# Fitting an antibody to an acidic, partly hydrophobic surface

The site studied here, on a DNA polymerase from Marinobacter (possibly a single domain of it), posed a problem of mixed chemistry. Leucine, valine and phenylalanine side chains lay among aspartates and glutamates. Covering nonpolar groups generally helps binding, whereas stripping water from a charge is costly unless a suitable partner takes its place. An antibody Fv had to meet both kinds of surface at once.

Target sequence: MGDQVDIREAVLVFGEKLAGRFDAVQLILFGSRARGDYHDESDADVAVVLAGQPGDFVDTKLEMAGLAFEVLLDTGVLIQALPVWECEWANPKGYSTPELLENIVRDGIVLWRAG

Starting antibody: VH: EVQLVQSGAEVKKPGESLKISCKGSGYTSRKALNGWVRQMPGKGLEWMGIISEYLGETRYSPSFQGQVTISADKSITTAYLQWSSLKASDTAMYYCARGDSPRTLREIHWGQGTLVTVSS VL: DIVMTQTPLSSPVTLGQPASISCRSSQSLLDRLGRTRLYWLQQRPGQPPRLLIYEVSNRASGVPDRFSGSGAGTDFTLKISRVEAEDVGVYYCMQSVQLPYTFGGGTKVEIK

The predicted pose of the binder on its target:
């Protein structure tokens, strides 16, 4: 309640930290916070759509967890990042969990887009 | 009510290893961060590092990087501070601390302290 | 690293009289979201530290209203309006605006 930070602001802070390390083209809030069925302890689930050649998913997610920790310290918002490369975004059948991408398209809120 | 209970005092010799613990109870926030603070005899407080159990992320003060290991087992709500090879200069009181939220940090809870004595 | 400098090192005070403790930081403690991440801790003899004041001026739960904090930017003050015997101890300022978190050197309050 009184300690609820503007999720958009926290995700934009996260985007600033990503820009130094990754070529992010969209940041999309999804999951319970996008649907509106969250509680104060809910994560902010954020799909990070990346340009360029696909990198290693696990290494990328771990590096993003380090940036999310900085956001937690700065804002108190706990971000769970999901890296998705544009080629995966364009071809959901090739993704390990295509239904997840479909849910993000259906329920997601684009909070930031590269110009 | 939040409580942090640390493991008991330790008397060790240089070169020995040690792992001390801080068991938490009475809290449910995944955003809470566990920290460790050193107080050398007659001296002030020194921040050693902090861990997020949920994110699996640890950050150390530069003065302690490579000197200690901070870890946690969230299944039993316990944080740890660990030395692979103690030095006499590690003689100090060690406190664990846990804040309620990094954004507001309206509450910080402290363990009772663990005295570590390292002498030949 | 942000250096936190406290004065005085020792503050002997007559019971019932005020005490004032200064903390200066080597840089602003204002974060990008408009919060000033300055905290005051009290450590009574033989006890762990406890949180006294959070974010410059807010008393933590259970802290008497004789304790007040003020300041902005890099210059902060803790005041005890009327010192009681239970207020004996060492007071630390602390910042959490950036890692590593840092403490002031401490100010000992004692009854003269």
């Amino acid at each position: 309640m009184g300690d609820q930070v503007d999720i958009r602001e926290a995700v934009l802070v996260f985007g600033e930290k990503l820009a130094g390390r990754f070529d992010a083209v969209q940041l999309i809030l999804f999951g319970s916070r996008a649907r509106g069925d969250y509680h104060d302890e809910s994560d902010a689930d954020v799909a990070v759509v990346l340009a360029g050649q696909p990198g290693d998913f696990v290494d990328t997610k771990l590096e993003m967890a380090g940036l999310a920790f900085e956001v937690l310290l700065d804002t108190g918002v706990l971000i769970q990042a999901l890296p998705v490369w544009e080629c995966e975004w364009a071809n959901p059948k090739g993704y390990s969990t295509p239904e997840l991408l479909e849910n993000i398209v259906r329920d997601g809120i684009v909070l930031w887009r590269a110009g | 009510e939040v409580q942090l209970v640390q493991s008991g005092a330790e008397v060790k010799k240089p070169g020995e290893s040690l792992k001390i613990s801080c068991k938490g109870s009475g809290y449910t926030s995944r955003k809470a961060l566990n920290g460790w603070v050193r107080q050398m005899p007659g001296k002030g407080l020194e921040w050693m590092g902090i861990i997020s159990e949920y994110l699996g992320e640890t950050r150390y003060s530069p003065s302690f990087q490579g000197q200690v290991t901070i870890s946690a087992d969230k299944s039993i709500t316990t944080a740890y501070l660990q030395w692979s090879s103690l030095k006499a200069s590690d003689t100090a009181m060690y406190y664990c601390a846990r804040g309620d939220s990094p954004r507001t940090l309206r509450e910080i809870h402290w363990g009772q302290g663990t005295l570590v004595t390292v002498s030949s | 690293d942000i250096v936190m400098t406290q004065t005085p090192l020792s503050s002997p005070v007559t019971l019932g009289q005020p005490a004032s403790i200064s903390c200066r930081s080597s840089q602003s403690l204002l974060d990008r979201l408009g919060r000033t991440r300055l905290y005051w801790l009290q450590q009574r003899p033989g006890q762990p530290p406890r949180l006294l004041i959070y974010e410059v001026s807010n008393r933590a739960s259970g802290v008497p209203d004789r304790f007040s904090g003020s300041g902005a930017g890099t210059d902060f003050t803790l005041k005890i309006s009327r010192v009681e015997a239970e207020d004996v101890g060492v007071y630390y300022c602390m910042q959490s605006v950036q890692l590593p978190y840092t403490f002031g050197g401490g100010t000992k309050v004692e009854i003269k």

All structures and outcomes below were model predictions, and none was tested experimentally. Residues were numbered sequentially along each chain, not by an antibody scheme. Each mutation was made on the current lead, the best design up to that point, and compared with it.

## Trial 1: light-chain p.Arg32Tyr

Light-chain Arg32, in CDR-L1, rested against target Val13 and formed a salt bridge with target Glu16. Replacing it with tyrosine was expected to leave affinity essentially intact.

The tyrosine lay against target Asp74 and Thr75 instead, and several heavy-chain contacts shifted. The new packing may have made up for the lost ion pair. The mutation was not kept.

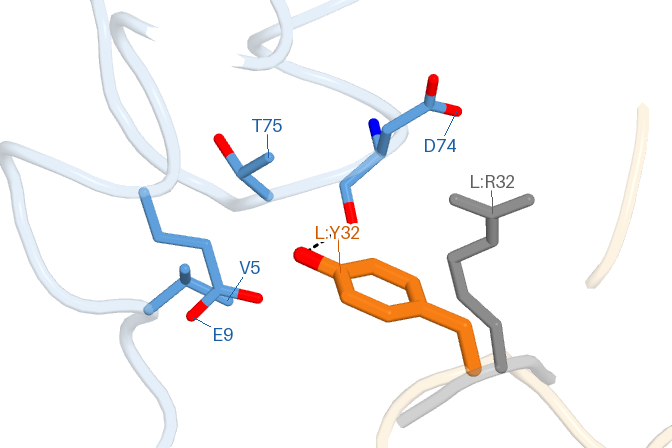
Light-chain p.Arg32Tyr, with the old binder laid onto the new pose, showing the old side chain in gray, the new one in orange and target Val5, Glu9, Asp74 and Thr75 in blue. Dashes in these pictures mark polar contacts in a single prediction; the text goes by what most predictions agree on, which may be fewer bonds.

## Trial 2: light-chain p.Tyr101Phe

Light-chain Tyr101, in CDR-L3, only grazed target Leu73. The predicted verdict on removing its hydroxyl was that it was inconsequential.

Phenylalanine made no lasting contact. Elsewhere, heavy-chain Tyr54 lost its hold on target Asp43 and Leu78, while heavy-chain Leu55 reached target Ala68. The hydroxyl probably contributed little, and the current lead stood.

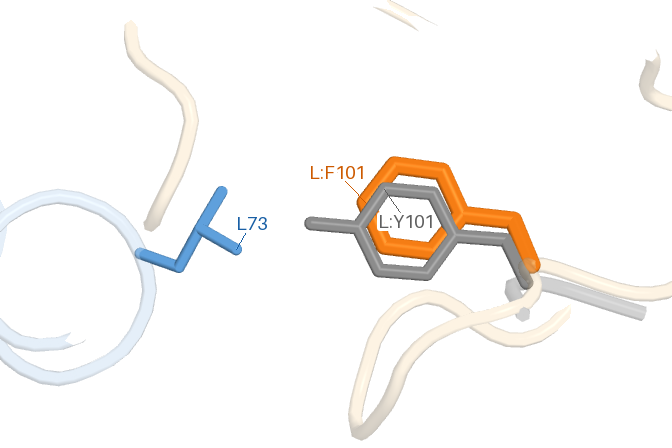
Light-chain p.Tyr101Phe beside target Leu73.

## Trial 3: heavy-chain p.Arg59Tyr

Heavy-chain Arg59, in CDR-H2, hydrogen-bonded to the backbone of target Gly66 and leaned on target Phe69. In a word, the prediction for tyrosine was worse.

The ring still met target Phe69, but the backbone bond disappeared. Heavy-chain Leu33 also lost contact with target Phe69, and heavy-chain Tyr54 lost its packing against target Asp43. A rigid ring may have fitted among these neighbours less well than a flexible chain. Arginine stayed.

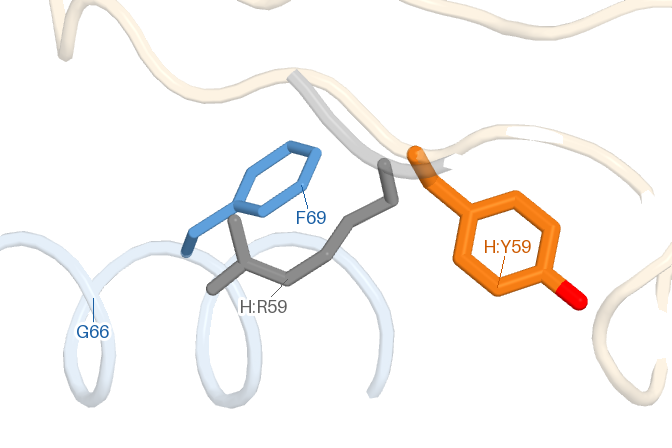
Heavy-chain p.Arg59Tyr with target Gly66 and Phe69.

## Trial 4: heavy-chain p.Lys31His

Heavy-chain Lys31, in CDR-H1, lay against target Leu72 and Leu78 and bonded to the backbone of target Asp40, but sat near the like charge of target Arg33. With histidine in place, the target was predicted to be engaged about as well as by the current lead.

Histidine touched target Glu41 and Leu78 and bonded to the backbone of the former, while heavy-chain Arg59 gained a salt bridge to target Glu70. This looked like an even exchange, and lysine was retained.

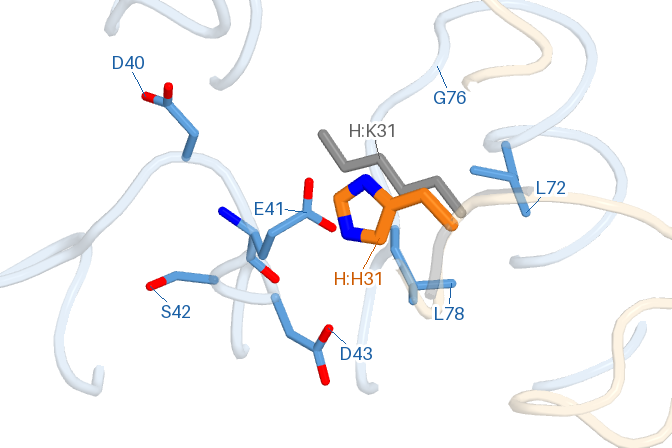
Heavy-chain p.Lys31His among target Asp40, Glu41, Leu72 and Leu78.

## Trial 5: heavy-chain p.Tyr54Phe

Heavy-chain Tyr54, in CDR-H2, hydrogen-bonded to target Asp43 and Gln80 and packed against target Asp43 and Leu78. The computed effect of phenylalanine on binding was essentially null.

The ring contacted target Leu78 and Gln80 without those hydrogen bonds, and heavy-chain Arg30 lost its bond to the backbone of target Glu41. The hydroxyl's bonds may have been worth little more than bonds to water. Tyrosine remained.

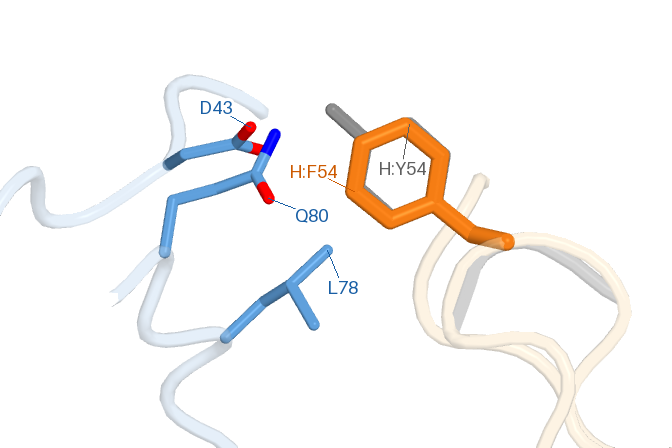
Heavy-chain p.Tyr54Phe with target Asp43, Leu78 and Gln80.

## Trial 6: heavy-chain p.Glu57Val

Heavy-chain Glu57, in CDR-H2, lay across target Ala65, Gly66 and Phe69 and bonded to the glycine's backbone. Valine at this position was expected to raise affinity.

Valine covered the same helical patch without the hydrogen bond, and heavy-chain Leu55 reached target Ala68. Heavy-chain Lys31 was no longer close to target Arg33, although it and heavy-chain Arg59 lost bonds to the target backbone. A compact hydrocarbon probably suited this nonpolar patch better than a carboxylate that had to shed water. This variant became the current lead.

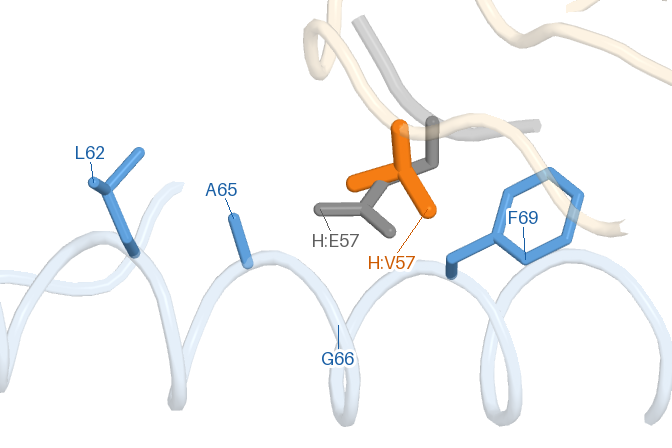
Heavy-chain p.Glu57Val with target Leu62, Ala65, Gly66 and Phe69.

## Trial 7: light-chain p.Leu99Lys

Light-chain Leu99, in CDR-L3, made a hydrophobic contact with target Leu73. The lysine variant was predicted to be detrimental.

Lysine still touched target Leu73, and both it and heavy-chain Arg59 formed salt bridges with target Glu70, while light-chain Arg32 lost its bridge to target Glu16. The new ion pairs apparently did not repay the cost of putting a charge at a nonpolar contact. Leucine stayed.

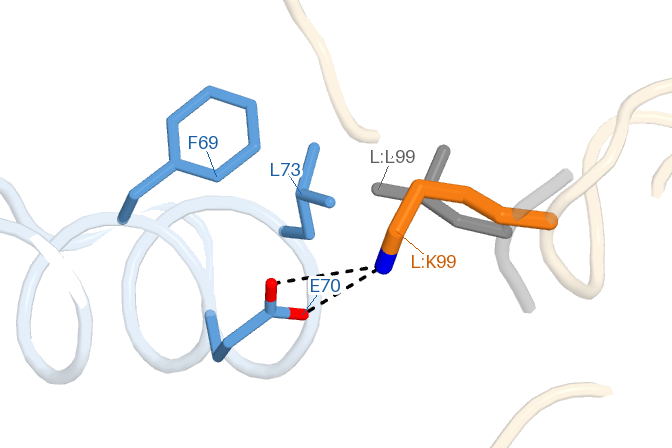
Light-chain p.Leu99Lys with target Phe69, Glu70 and Leu73.

## Trial 8: light-chain p.Leu33Phe

In the current lead, light-chain Leu33 of CDR-L1 touched only target Thr75. Summed up in a word, the modelled result for phenylalanine was better.

The ring kept that contact and extended to target Val5, Glu9 and Val13. Its broader face probably covered surface that leucine had filled poorly. The mutation joined heavy-chain Val57 in the current lead.

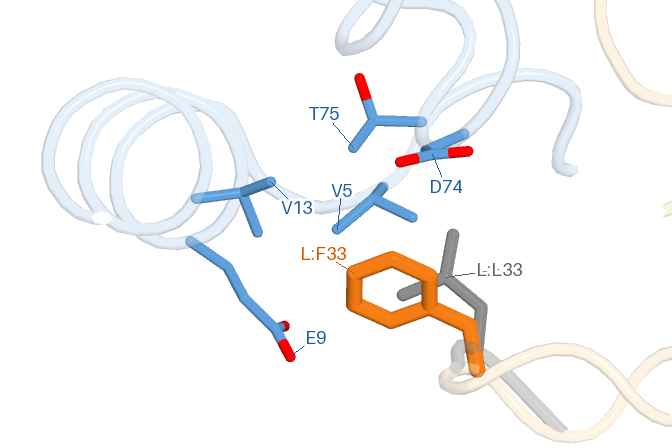
Light-chain p.Leu33Phe with target Val5, Glu9, Val13 and Thr75.

## Trial 9: light-chain p.Arg37Ser

Light-chain Arg37, in CDR-L1, hydrogen-bonded to the backbone of target Leu73 and Asp74. With serine there, predicted binding was about as good as that of the current lead.

Serine made no persistent contact, while heavy-chain Lys31 gained a bond to target Gln4. The arginine's bonds may have only just paid for immobilizing a long, well-hydrated side chain. Serine was not adopted.

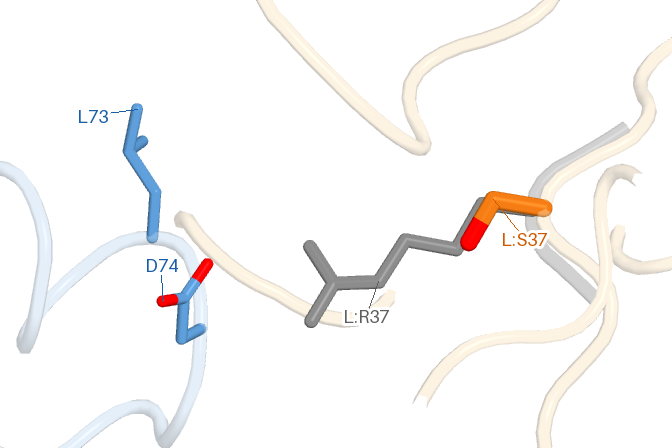
Light-chain p.Arg37Ser with target Leu73 and Asp74.

## Trial 10: light-chain p.Arg35Thr

Light-chain Arg35, also in CDR-L1, bonded to the backbone of target Gly2. The predicted effect of threonine on binding was negligible.

Threonine had no stable partner, but heavy-chain Lys31 bonded to target Gln4, and heavy-chain Thr104 to the backbone of target Asp3. A bond so near the target's N-terminus was plausibly weak or easily replaced. The current lead was unchanged.

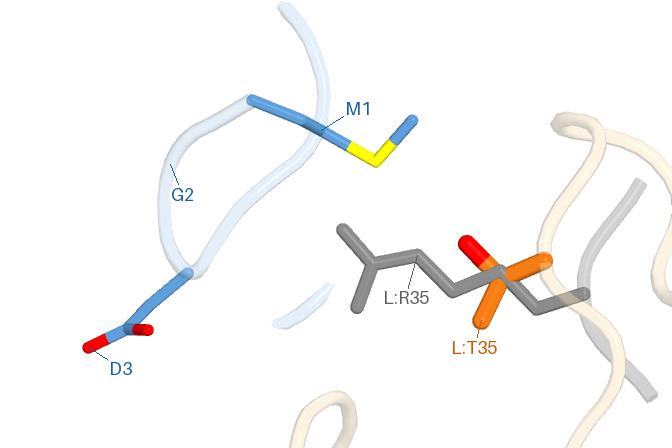
Light-chain p.Arg35Thr with target Met1, Gly2 and Asp3.

## Trial 11: light-chain p.Phe33Tyr

Light-chain Phe33 contacted target Val5, Glu9, Val13 and Thr75. Adding a hydroxyl to its ring was expected to leave affinity much as it was.

Tyrosine kept only target Val5 and Thr75, and heavy-chain Lys31 bonded to target Gln4. Together with trial 8, this suggested that an aromatic ring spanning target Val5 and Thr75 mattered more than its other contacts. Phenylalanine was retained.

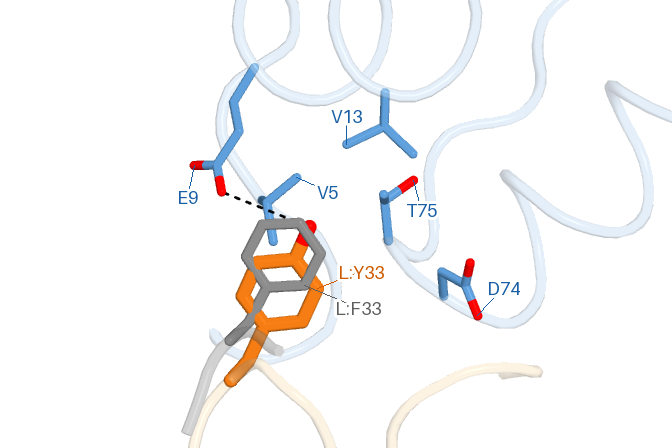
Light-chain p.Phe33Tyr with target Val5, Glu9, Val13 and Thr75.

## Trial 12: heavy-chain p.Arg103Gly

Heavy-chain Arg103, in CDR-H3, ran along target Asp74, Thr75 and Gly76 and bonded to the aspartate's backbone. Removing the whole side chain was computed to be inconsequential.

Glycine merely brushed the target, but heavy-chain Pro102 gained contact with target Leu73, and light-chain Arg35 bonded to the backbone of target Asp74. These residues may have compensated for the loss. Arginine remained in the current lead.

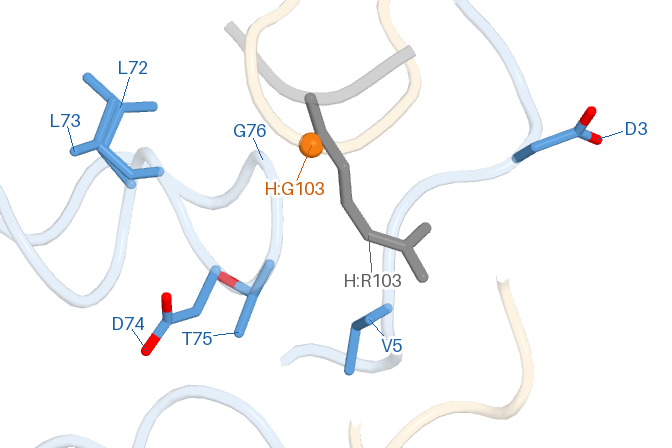
Heavy-chain p.Arg103Gly with target Leu72, Leu73, Asp74, Thr75 and Gly76.

## Trial 13: heavy-chain p.Glu53Pro

Heavy-chain Glu53, in CDR-H2, had no consistent contact with the target. For proline, the prediction in a word was better.

Proline made no such contact either. Heavy-chain Lys31 gained a bond to target Gln4, but that bond had also appeared in neutral trials, so the contacts did not explain the gain. Proline may have stiffened the loop, or removing a negative charge may have helped against an acidic target. The mutation was carried forward.

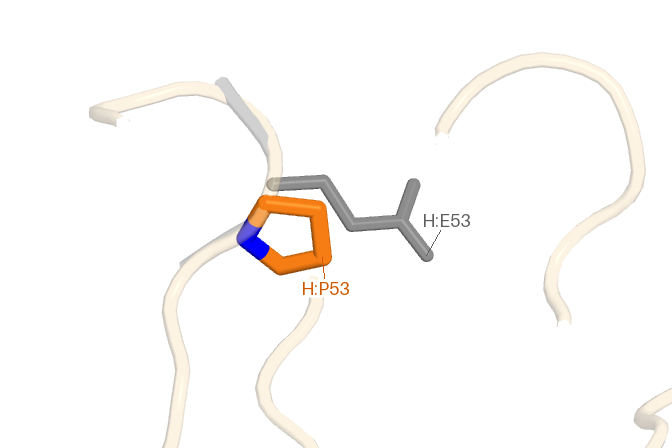
Heavy-chain p.Glu53Pro, with no target residue near enough to be drawn.

## Trial 14: heavy-chain p.Arg103Met

Heavy-chain Arg103 now touched target Asp3 as well as Asp74, Thr75 and Gly76, and kept its backbone bond. With methionine in place, the target was predicted to be held about as well as by the current lead.

Methionine lay against target Asp3, Gln4, Asp74 and Thr75, while heavy-chain Ser101 and Thr104 lost hydrogen bonds to target Asp3. As with glycine, the result suggested that this position did not need a positive charge. The mutation was set aside.

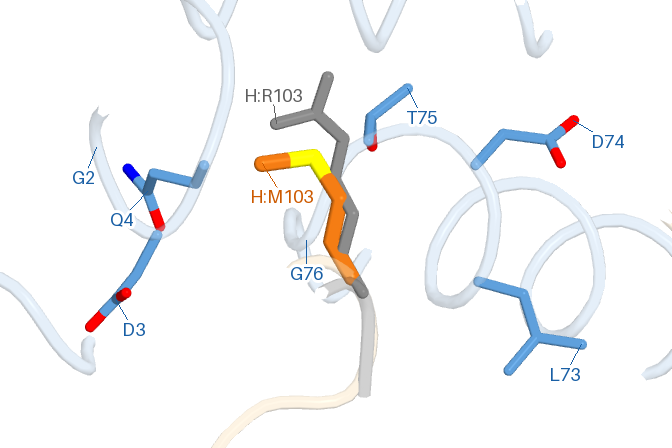
Heavy-chain p.Arg103Met with target Asp3, Gln4, Asp74 and Thr75.

## Trial 15: light-chain p.Arg35Lys

Light-chain Arg35 still bonded to the backbone of target Gly2. The modelled effect of lysine on binding was close to null.

Lysine kept the charge but found no regular partner. Light-chain Phe33 gained contact with target Val13, and heavy-chain Arg103 lost contact with target Gly76. As with threonine, the backbone bond seemed dispensable. The current lead stood.

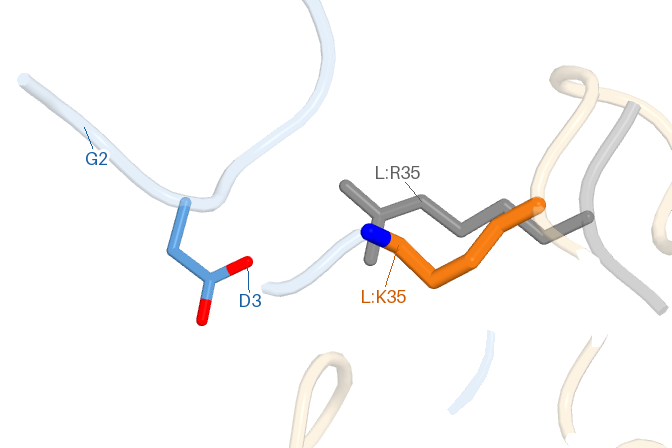
Light-chain p.Arg35Lys with target Gly2 and Asp3.

## The resulting design and the target's preferences

The best design carried heavy-chain p.Glu53Pro + p.Glu57Val and light-chain p.Leu33Phe. It was predicted to be far better than the start, and its interface was modelled with confidence.

Final antibody: VH: EVQLVQSGAEVKKPGESLKISCKGSGYTSRKALNGWVRQMPGKGLEWMGIISPYLGVTRYSPSFQGQVTISADKSITTAYLQWSSLKASDTAMYYCARGDSPRTLREIHWGQGTLVTVSS VL: DIVMTQTPLSSPVTLGQPASISCRSSQSLLDRFGRTRLYWLQQRPGQPPRLLIYEVSNRASGVPDRFSGSGAGTDFTLKISRVEAEDVGVYYCMQSVQLPYTFGGGTKVEIK

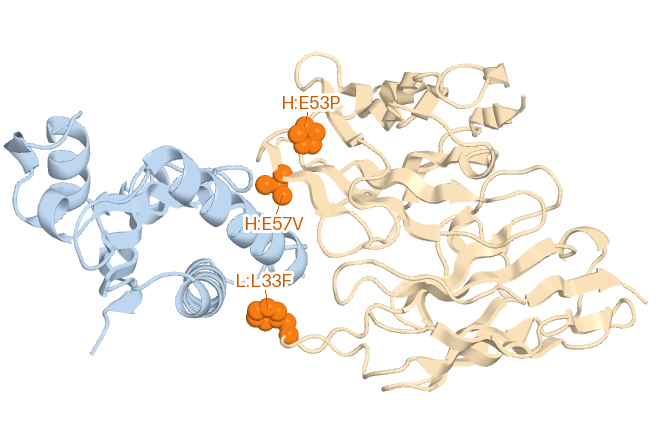
The whole final complex, with the target in pale blue, the antibody in pale orange and the side chains that differ from the start as orange spheres.

The predictions favored nonpolar cover for the target helix bearing Ala65, Gly66, Phe69 and Leu73. Heavy-chain Leu33, Ile50, Ser52, Leu55, Val57 and Arg59 gathered around target Phe69, although only the last two were varied. Valine was preferred to glutamate at heavy-chain 57, arginine to tyrosine at heavy-chain 59, and leucine to lysine at light-chain 99. The predictions also favored an aromatic ring at light-chain 33, against target Val5 and Thr75, and proline at heavy-chain 53, outside direct contact.

Polar contacts were more forgiving. Heavy-chain 31, 54 and 103 and light-chain 32, 35 and 37 each tolerated the single substitutions tried, while the salt bridge from heavy-chain Arg30 to target Asp43 went untested. The choices to avoid, by these predictions, were glutamate at heavy-chain 53 or 57, tyrosine at heavy-chain 59, and lysine at light-chain 99, even though it offered a new salt bridge.